The target is a cupin domain-containing protein from Rubrivivax gelatinosus. Its binding site spans several strands and neighboring loops, where hydrophobic side chains mix with histidines and arginines. Everything said here about structure and binding is drawn from computed predictions, not from measurement.

Target sequence: MSDHDPRPDFAAFEAEMLVRGFDSVLVRRMAPGTVLDDHEHCFALELLVVEGEMSVCHHGVTRRLLPGDRLVLPRREPHAETYGEQGAVFWIARRHAA

Starting minibinder, 78 residues: NEEEEEIKKLQEMFEELAEEMLEEIEKFENEKSKEYVEELKRNRKRLKKEYRELLESGGSEEEFRRLVQKMQIPLFNA

The two are predicted to dock like this:
């Protein structure tokens, strides 16, 4: 799984996120129709959808994310995800330290 | 027969995801993310054990599908 996207905009996103205190930035490519049940992470995140679409359910509210939309979640925030028929590609910045 | 083919696909996906998780563990082993790495190690170990048990007992398509989803969560998160 490649952590890097060759698009010039990825480097710009990465630079932005590192300046803002995130400690890792990578690309994720999600297969069509993927379903991830309720879960949480030990890191905070900010992601940018760049292709396809995803839906995030958070506190019972579902939000649809399209290219250009961002999602911000604090550490240990419960959520669930589904991915559209074309899957999705997103760029994700993570902050593992408080 | 279609179920058998789907089970094979799910098994291949699980094994591929397990290798990807190992790569993620190795990538972050010496980083600020010790909590994350330990969580990945625990999840990988637990899920591989569940997988081996299903292979031995003859698990269903649904059971293998659930294992794939469980592996995807800690690896891909958003």
């Amino acid at each position: 799984m490649s952590d890097h996207d060759p698009r010039p905009d990825f480097a710009a996103f990465e630079a932005e996120m590192l300046v803002r205190g995130f400690d890792s930035v990578l690309v994720r490519r999600m297969a069509p129709g993927t379903v991830l049940d309720d879960h949480e992470h030990c890191f905070a995140l900010e992601l940018l959808v760049v292709e396809g679409e995803m839906s995030v359910c958070h506190h019972g509210v579902t939000r649809r994310l399209l290219p250009g939309d961002r999602l911000v979640l604090p550490r240990r925030e419960p959520h669930a995800e589904t991915y559209g028929e074309q899957g999705a590609v997103f760029w994700i910045a993570r902050r593992h330290a408080a | 027969n279609e179920e058998e083919e789907e089970i094979k696909k799910l098994q291949e996906m699980f094994e591929e995801l397990a290798e990807e998780m190992l790569e993620e563990i190795e990538k972050f082993e010496n980083e600020k993310s010790k909590e994350y790495v330990e969580e990945l190690k625990r999840n990988r170990k637990r899920l591989k054990k569940e997988y081996r048990e299903l292979l031995e007992s003859g698990g269903s398509e649904e059971e293998f599908r659930r294992l794939v989803q469980k592996m995807q969560i800690p690896l891909f998160n958003a």

At the outset, the binder meets the target through its first two helices and the loop between them, the end of helix 3, and the C-terminal tail. Each candidate is made from the incumbent, the best design so far, and is compared with it.

The first candidate combines E24Y and K27Y in helix 1, and predicted affinity is about the same. Binder Glu24 forms salt bridges with target Arg28 and Arg94 but sits near the like charge of target Asp3, which pairs with binder Lys27. Both tyrosines instead rest against target Leu26, and Tyr24 hydrogen-bonds to Arg28. New packing appears to offset the lost charge pairs, and the starting design remains the incumbent.

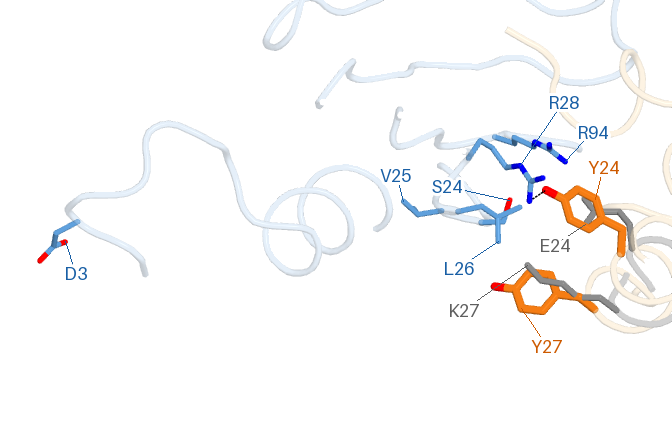
E24Y and K27Y near target Asp3, Leu26, Arg28 and Arg94, with old side chains gray, new ones orange and target residues blue. Each close-up shows one of several predicted models, with close polar atoms joined by dashes; only those that persist from model to model count as bonds in the text.

With E35K in helix 2, computed binding goes down. Binder Glu35 lies against target Cys42 and forms salt bridges with target Arg75 and Arg76. The lysine variant cannot be placed reliably, but repulsion from those arginines is a likely cause.

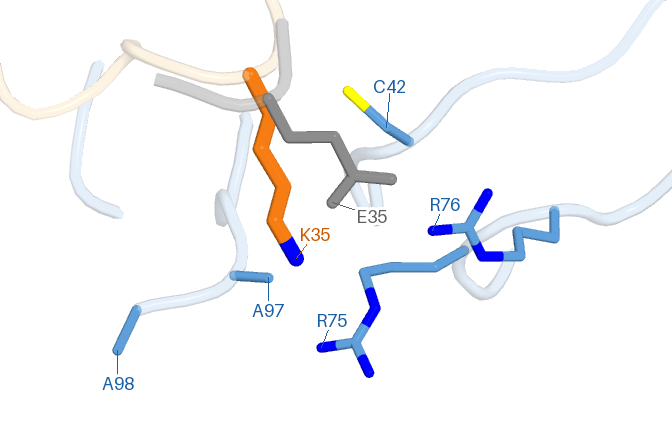
E35K beside target Cys42, Arg75 and Arg76.

One residue along, Y36E is computed to be unfavorable. Binder Tyr36 nestles among target Cys42, Phe43 and His96 and hydrogen-bonds to target Arg94. How the variant would sit is uncertain. Glutamate could in principle pair with an arginine, but it probably cannot replace the ring's broad packing surface.

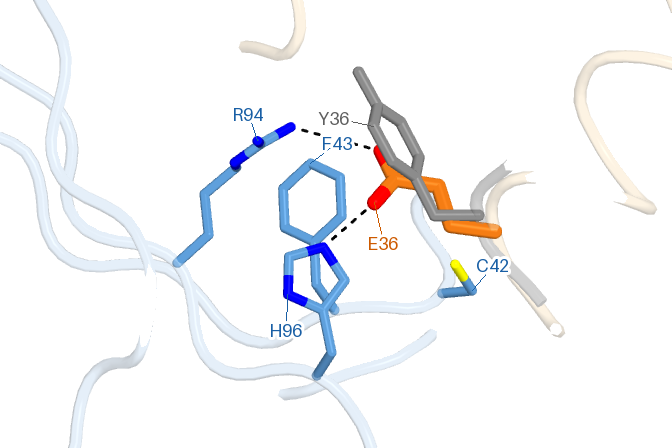
Y36E among target Cys42, Phe43, Arg94 and His96.

Pairing F28M, in the loop after helix 1, with E39S in helix 2 decreases predicted affinity. Binder Phe28 touches target Ser24, and binder Glu39 forms a salt bridge with target Arg76. Serine cannot keep that charge pair, though with two changes and no dependable model of the complex, the cause stays open.

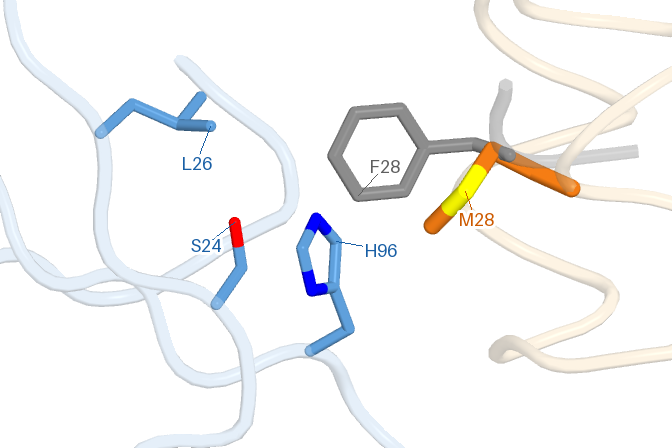
F28M near target Ser24, Leu26 and His96.

When F28Y is combined with N77Y in the tail, computed binding goes up. The binder's ring at position 28 moves from target Ser24 to His96. Binder Asn77 touches target His41 and Phe43 and hydrogen-bonds to Arg94, whereas Tyr77 lies against target Met30 and Leu36. Covering these hydrophobic side chains plausibly helps, although neither change is tested alone. Binder Glu24 and Lys27 each lose a salt bridge, yet this candidate becomes the incumbent, with both tyrosines.

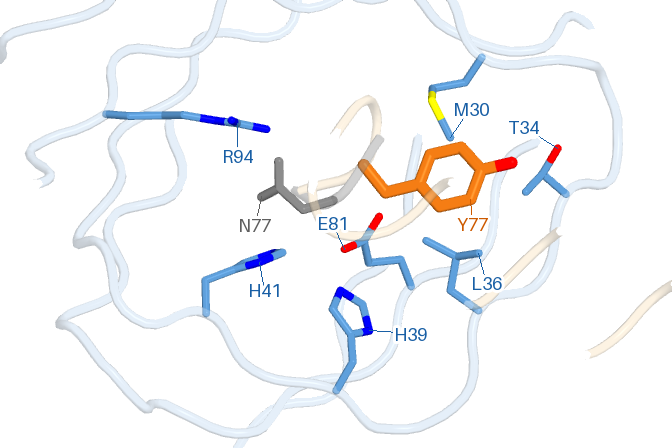
N77Y with target Met30, Leu36, His41 and Arg94.

Predicted affinity decreases with P74L in the tail. The backbone of binder Pro74 hydrogen-bonds to target Arg94, while leucine finds no lasting contact, and binder Ala78 loses a backbone bond to target Glu81. Proline restricts its own backbone, so it may hold the tail in a shape that suits the site.

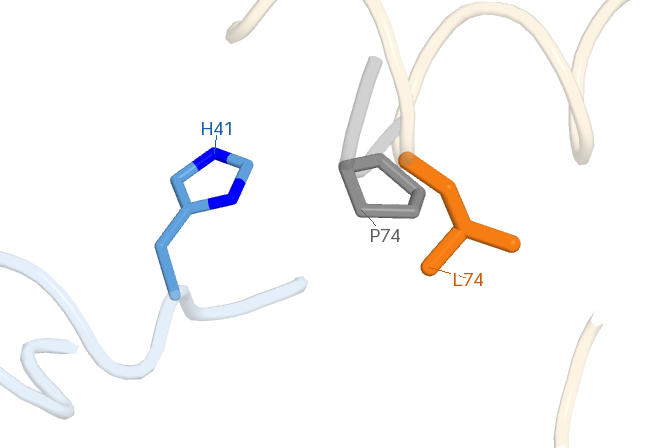
P74L near target His41.

The next candidate carries E39R and, at the C-terminus, A78R, and computed binding goes down sharply. In the incumbent, binder Ala78 touches target Phe90, and its backbone hydrogen-bonds to target His39, His41, His79 and Glu81. No trustworthy arrangement emerges for the variant. Arginine may be too large for that pocket, and at binder position 39 it would turn attraction to target Arg76 into repulsion.

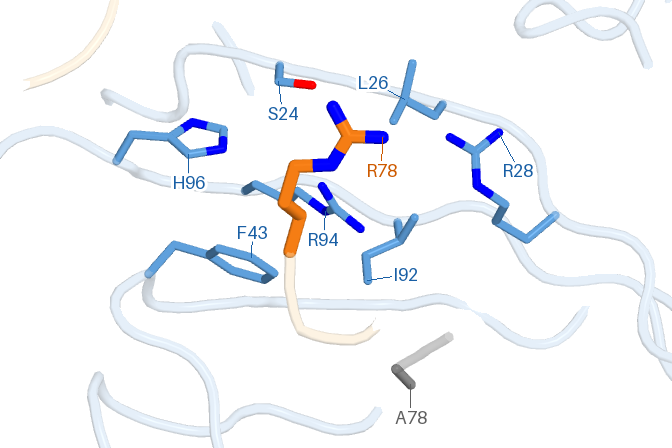
A78R, with the variant laid onto the earlier design's pose, and target Leu26, Arg28, Phe43, Ile92 and Arg94.

Q69L in helix 3, together with Y77Q, is computed to be strongly unfavorable. Binder Gln69 hydrogen-bonds to the backbone of target Val35 and touches target Leu36. A leucine side chain cannot make that bond, and glutamine at position 77 offers target Met30 and Leu36 less nonpolar surface than tyrosine does. Either loss could matter, as the variant's placement is unresolved.

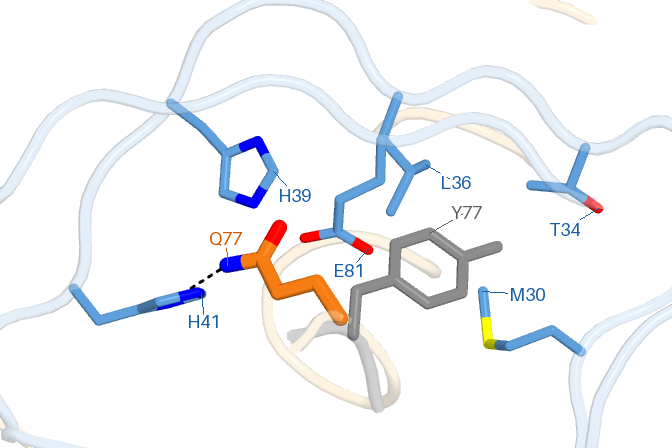
Y77Q near target Met30, Leu36 and His39.

A78L on its own decreases predicted affinity. Binder Leu78 keeps alanine's backbone hydrogen bonds and trades contact with target Phe90 for packing against target Leu45, Leu47, His79 and Glu81. The contacts alone do not explain the decline, though the larger side chain may crowd the pocket. Touching more of the target need not mean fitting it better.

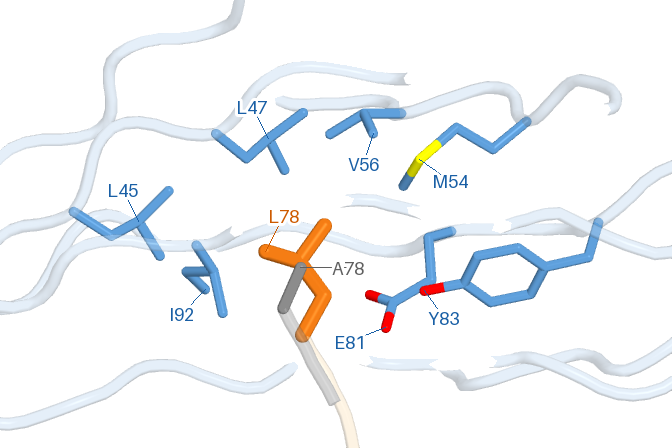
A78L among target Leu45, Leu47 and Glu81.

With N30G in the loop and S33F in helix 2, predicted affinity increases. Binder position 30 has no persistent target contact before or after. Binder Ser33 only grazes target His96, whereas Phe33 lies against His96 and target Asp23. Binder Lys32 also gains contact with His96 as binder Tyr28 leaves it. Aromatic packing on the histidine is a plausible benefit, but glycine could also ease the turn into the helix. Both changes pass into the new incumbent.

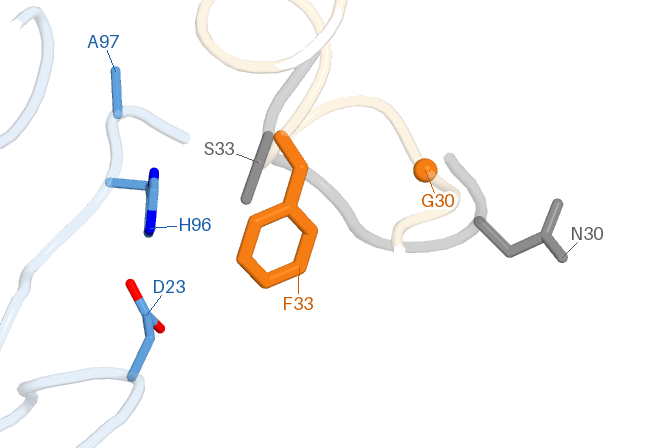
S33F and N30G with target Asp23, His96 and Ala97.

Computed binding goes down steeply with K32F and E35Q in helix 2. Binder Lys32 forms a salt bridge with target Asp23 and also touches target His96 and Ala98, while Phe32 merely rests against Asp23. Binder Gln35 stays on target Cys42 but replaces the salt bridges to target Arg75 and Arg76 with a hydrogen bond to Arg75. Removing complementary charges at both positions probably accounts for the drop, in unknown shares.

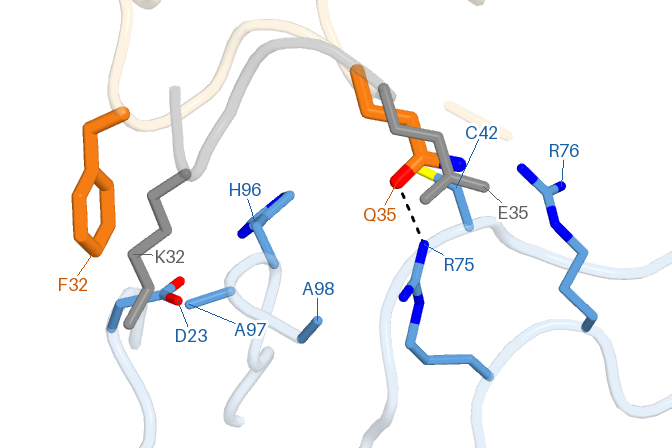
K32F and E35Q with target Asp23, Cys42, Arg75, Arg76 and His96.

The combination of E39M with L75H in the tail is computed to be unfavorable. Binder Met39 gives up the salt bridge to target Arg76 and only brushes target Cys42. Binder Leu75 scarcely reaches target Arg28 and Arg94, whereas His75 bonds to both through its backbone. Those bonds seem not to make up for the lost charge pair, though histidine may carry its own cost.

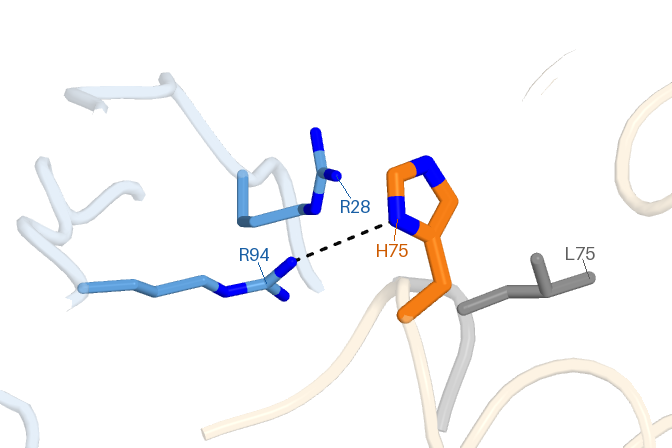
L75H beside target Arg28 and Arg94.

Introducing E31K and E39W into helix 2 greatly decreases predicted affinity. Binder Glu31 has no regular partner on the target, so suspicion falls on losing the bridge from binder Glu39 to target Arg76. Still, both changes make the helix less negative near an arginine pair, and the modelled complex is too uncertain to separate them.

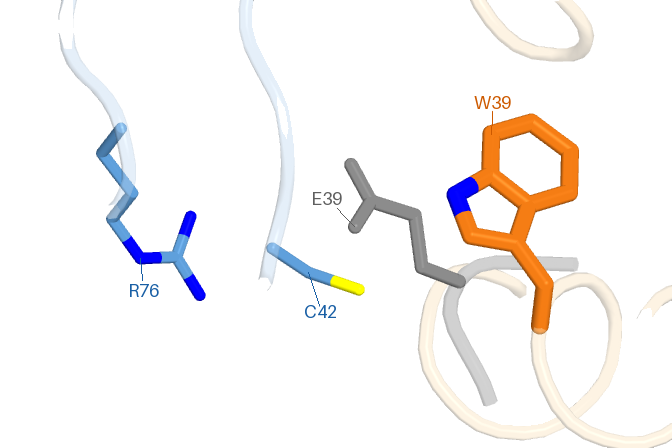
E39W near target Cys42 and Arg76.

For E39Q with A78V, computed binding goes down by a wide margin. Binder Gln39 loses the bridge to target Arg76 and just skims target Glu40 and Cys42. Binder Val78 keeps its backbone bonds and adds packing, including on target Leu45 and Leu47, while binder Lys32 loses its hold on target Asp23 and His96. The result fits a preference for negative charge at 39 and a small side chain at 78, without isolating either.

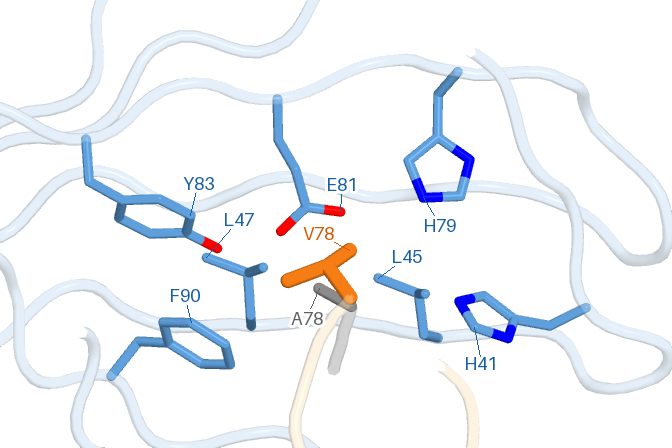
A78V among target Leu45, Leu47, His79, Glu81 and Phe90.

A candidate bearing F33M and Q69K is computed to be highly unfavorable. Binder Met33 still touches target His96 but not target Asp23. Binder Lys69 preserves the hydrogen bond to the target Val35 backbone but leaves target Leu36, which binder Ile73 picks up. Poorer packing may contribute, although such modest shifts do not readily explain so large a loss.

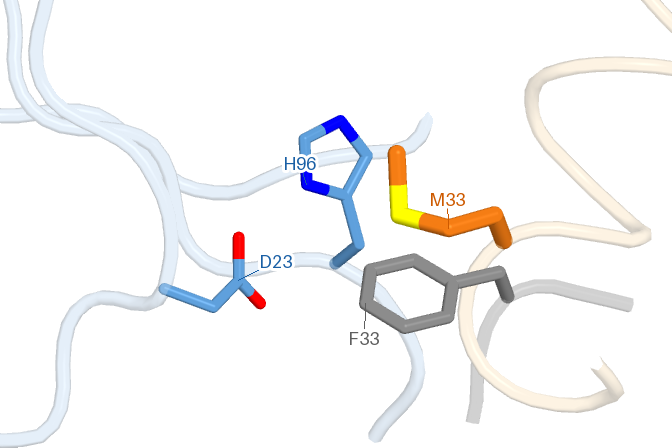
F33M beside target Asp23 and His96.

L75A alone increases predicted affinity. Where binder Leu75 makes only glancing contact with target Arg28 and Arg94, Ala75 forms a backbone hydrogen bond to Arg94. Binder Ile73 gains contact with target Leu36, and binder Phe76 stops packing against Arg28. Trimming a poorly used hydrophobic side chain beside charged residues may let the tail settle better. The earlier His75 also made backbone bonds, but it was bulkier and came without Glu39. The incumbent now includes Ala75.

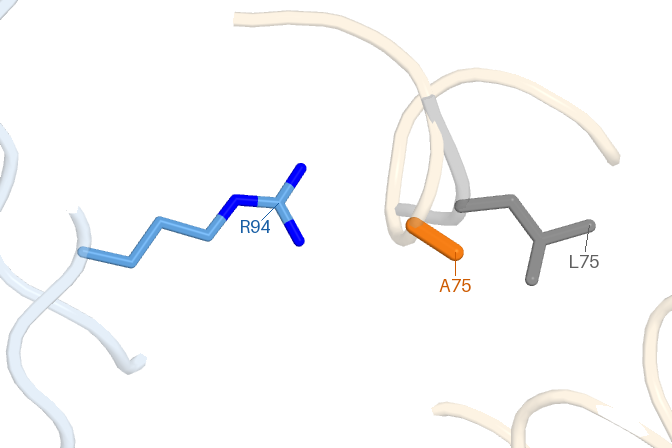
L75A next to target Arg94.

With K32P in helix 2 and F76G in the tail, computed binding goes down. Binder Pro32 touches target His96 and Ala97 but lacks lysine's salt bridge to target Asp23. Binder Gly76 keeps phenylalanine's backbone bond to target Arg28, yet binder Gln69 lets go of target Val35 and Leu36, and binder Ala75 loses its bond to target Arg94. The missing charge and a looser tail may both contribute, and neither change is kept.

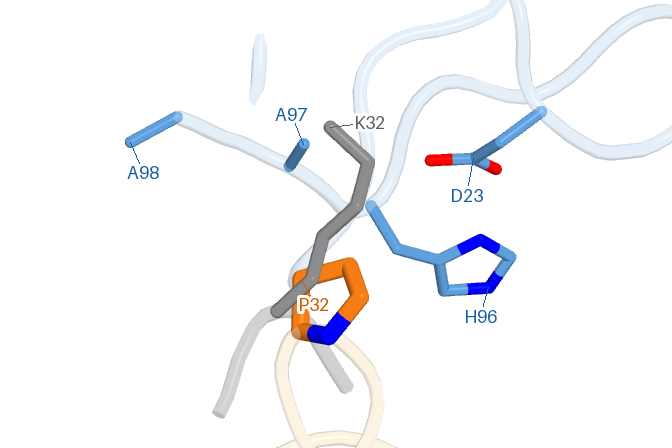
K32P near target Asp23, His96, Ala97 and Ala98.

The best design overall carries F28Y, N30G, S33F, L75A and N77Y. Its predicted affinity is far above that of the starting design, and its interface is modelled with confidence.

Final sequence: NEEEEEIKKLQEMFEELAEEMLEEIEKYEGEKFKEYVEELKRNRKRLKKEYRELLESGGSEEEFRRLVQKMQIPAFYA

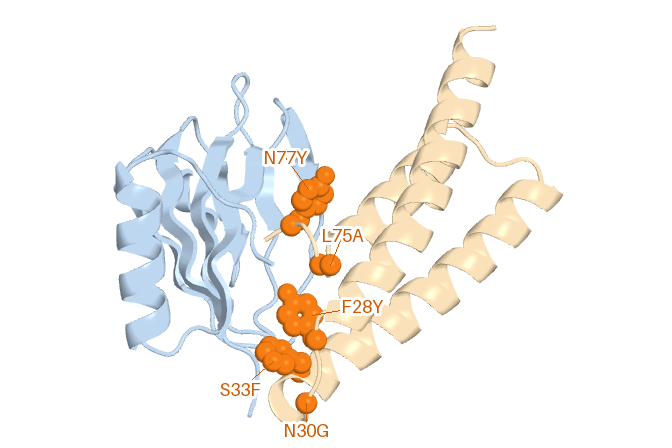
The whole final complex, with the target pale blue, the binder pale orange and side chains that differ from the start as orange spheres.

The predictions favor a binder that holds this target in two regions. On helix 2, they favor complementary charges: Lys32 for target Asp23, Glu35 for target Arg75 and Arg76, and Glu39 for Arg76. Among these belong aromatic rings, with binder Phe33 on target His96 and binder Tyr36 among target Cys42, Phe43 and His96. The evidence is most direct for positions 35 and 36, which were changed singly.

In helix 3 and the tail, the predictions favor Gln69 bonding to the target Val35 backbone, Ile73 against target Leu36, and an aromatic Tyr77 over target Met30 and Leu36. Much of the tail engages through its backbone, reaching target Arg28, Arg94, His39 and His41, and it is computed to do best with proline at 74 and small alanines at 75 and 78. The changes to avoid are neutralizing or reversing the paired charges of helix 2, stripping away the interface rings, replacing the proline, and adding bulk at the binder's C-terminus.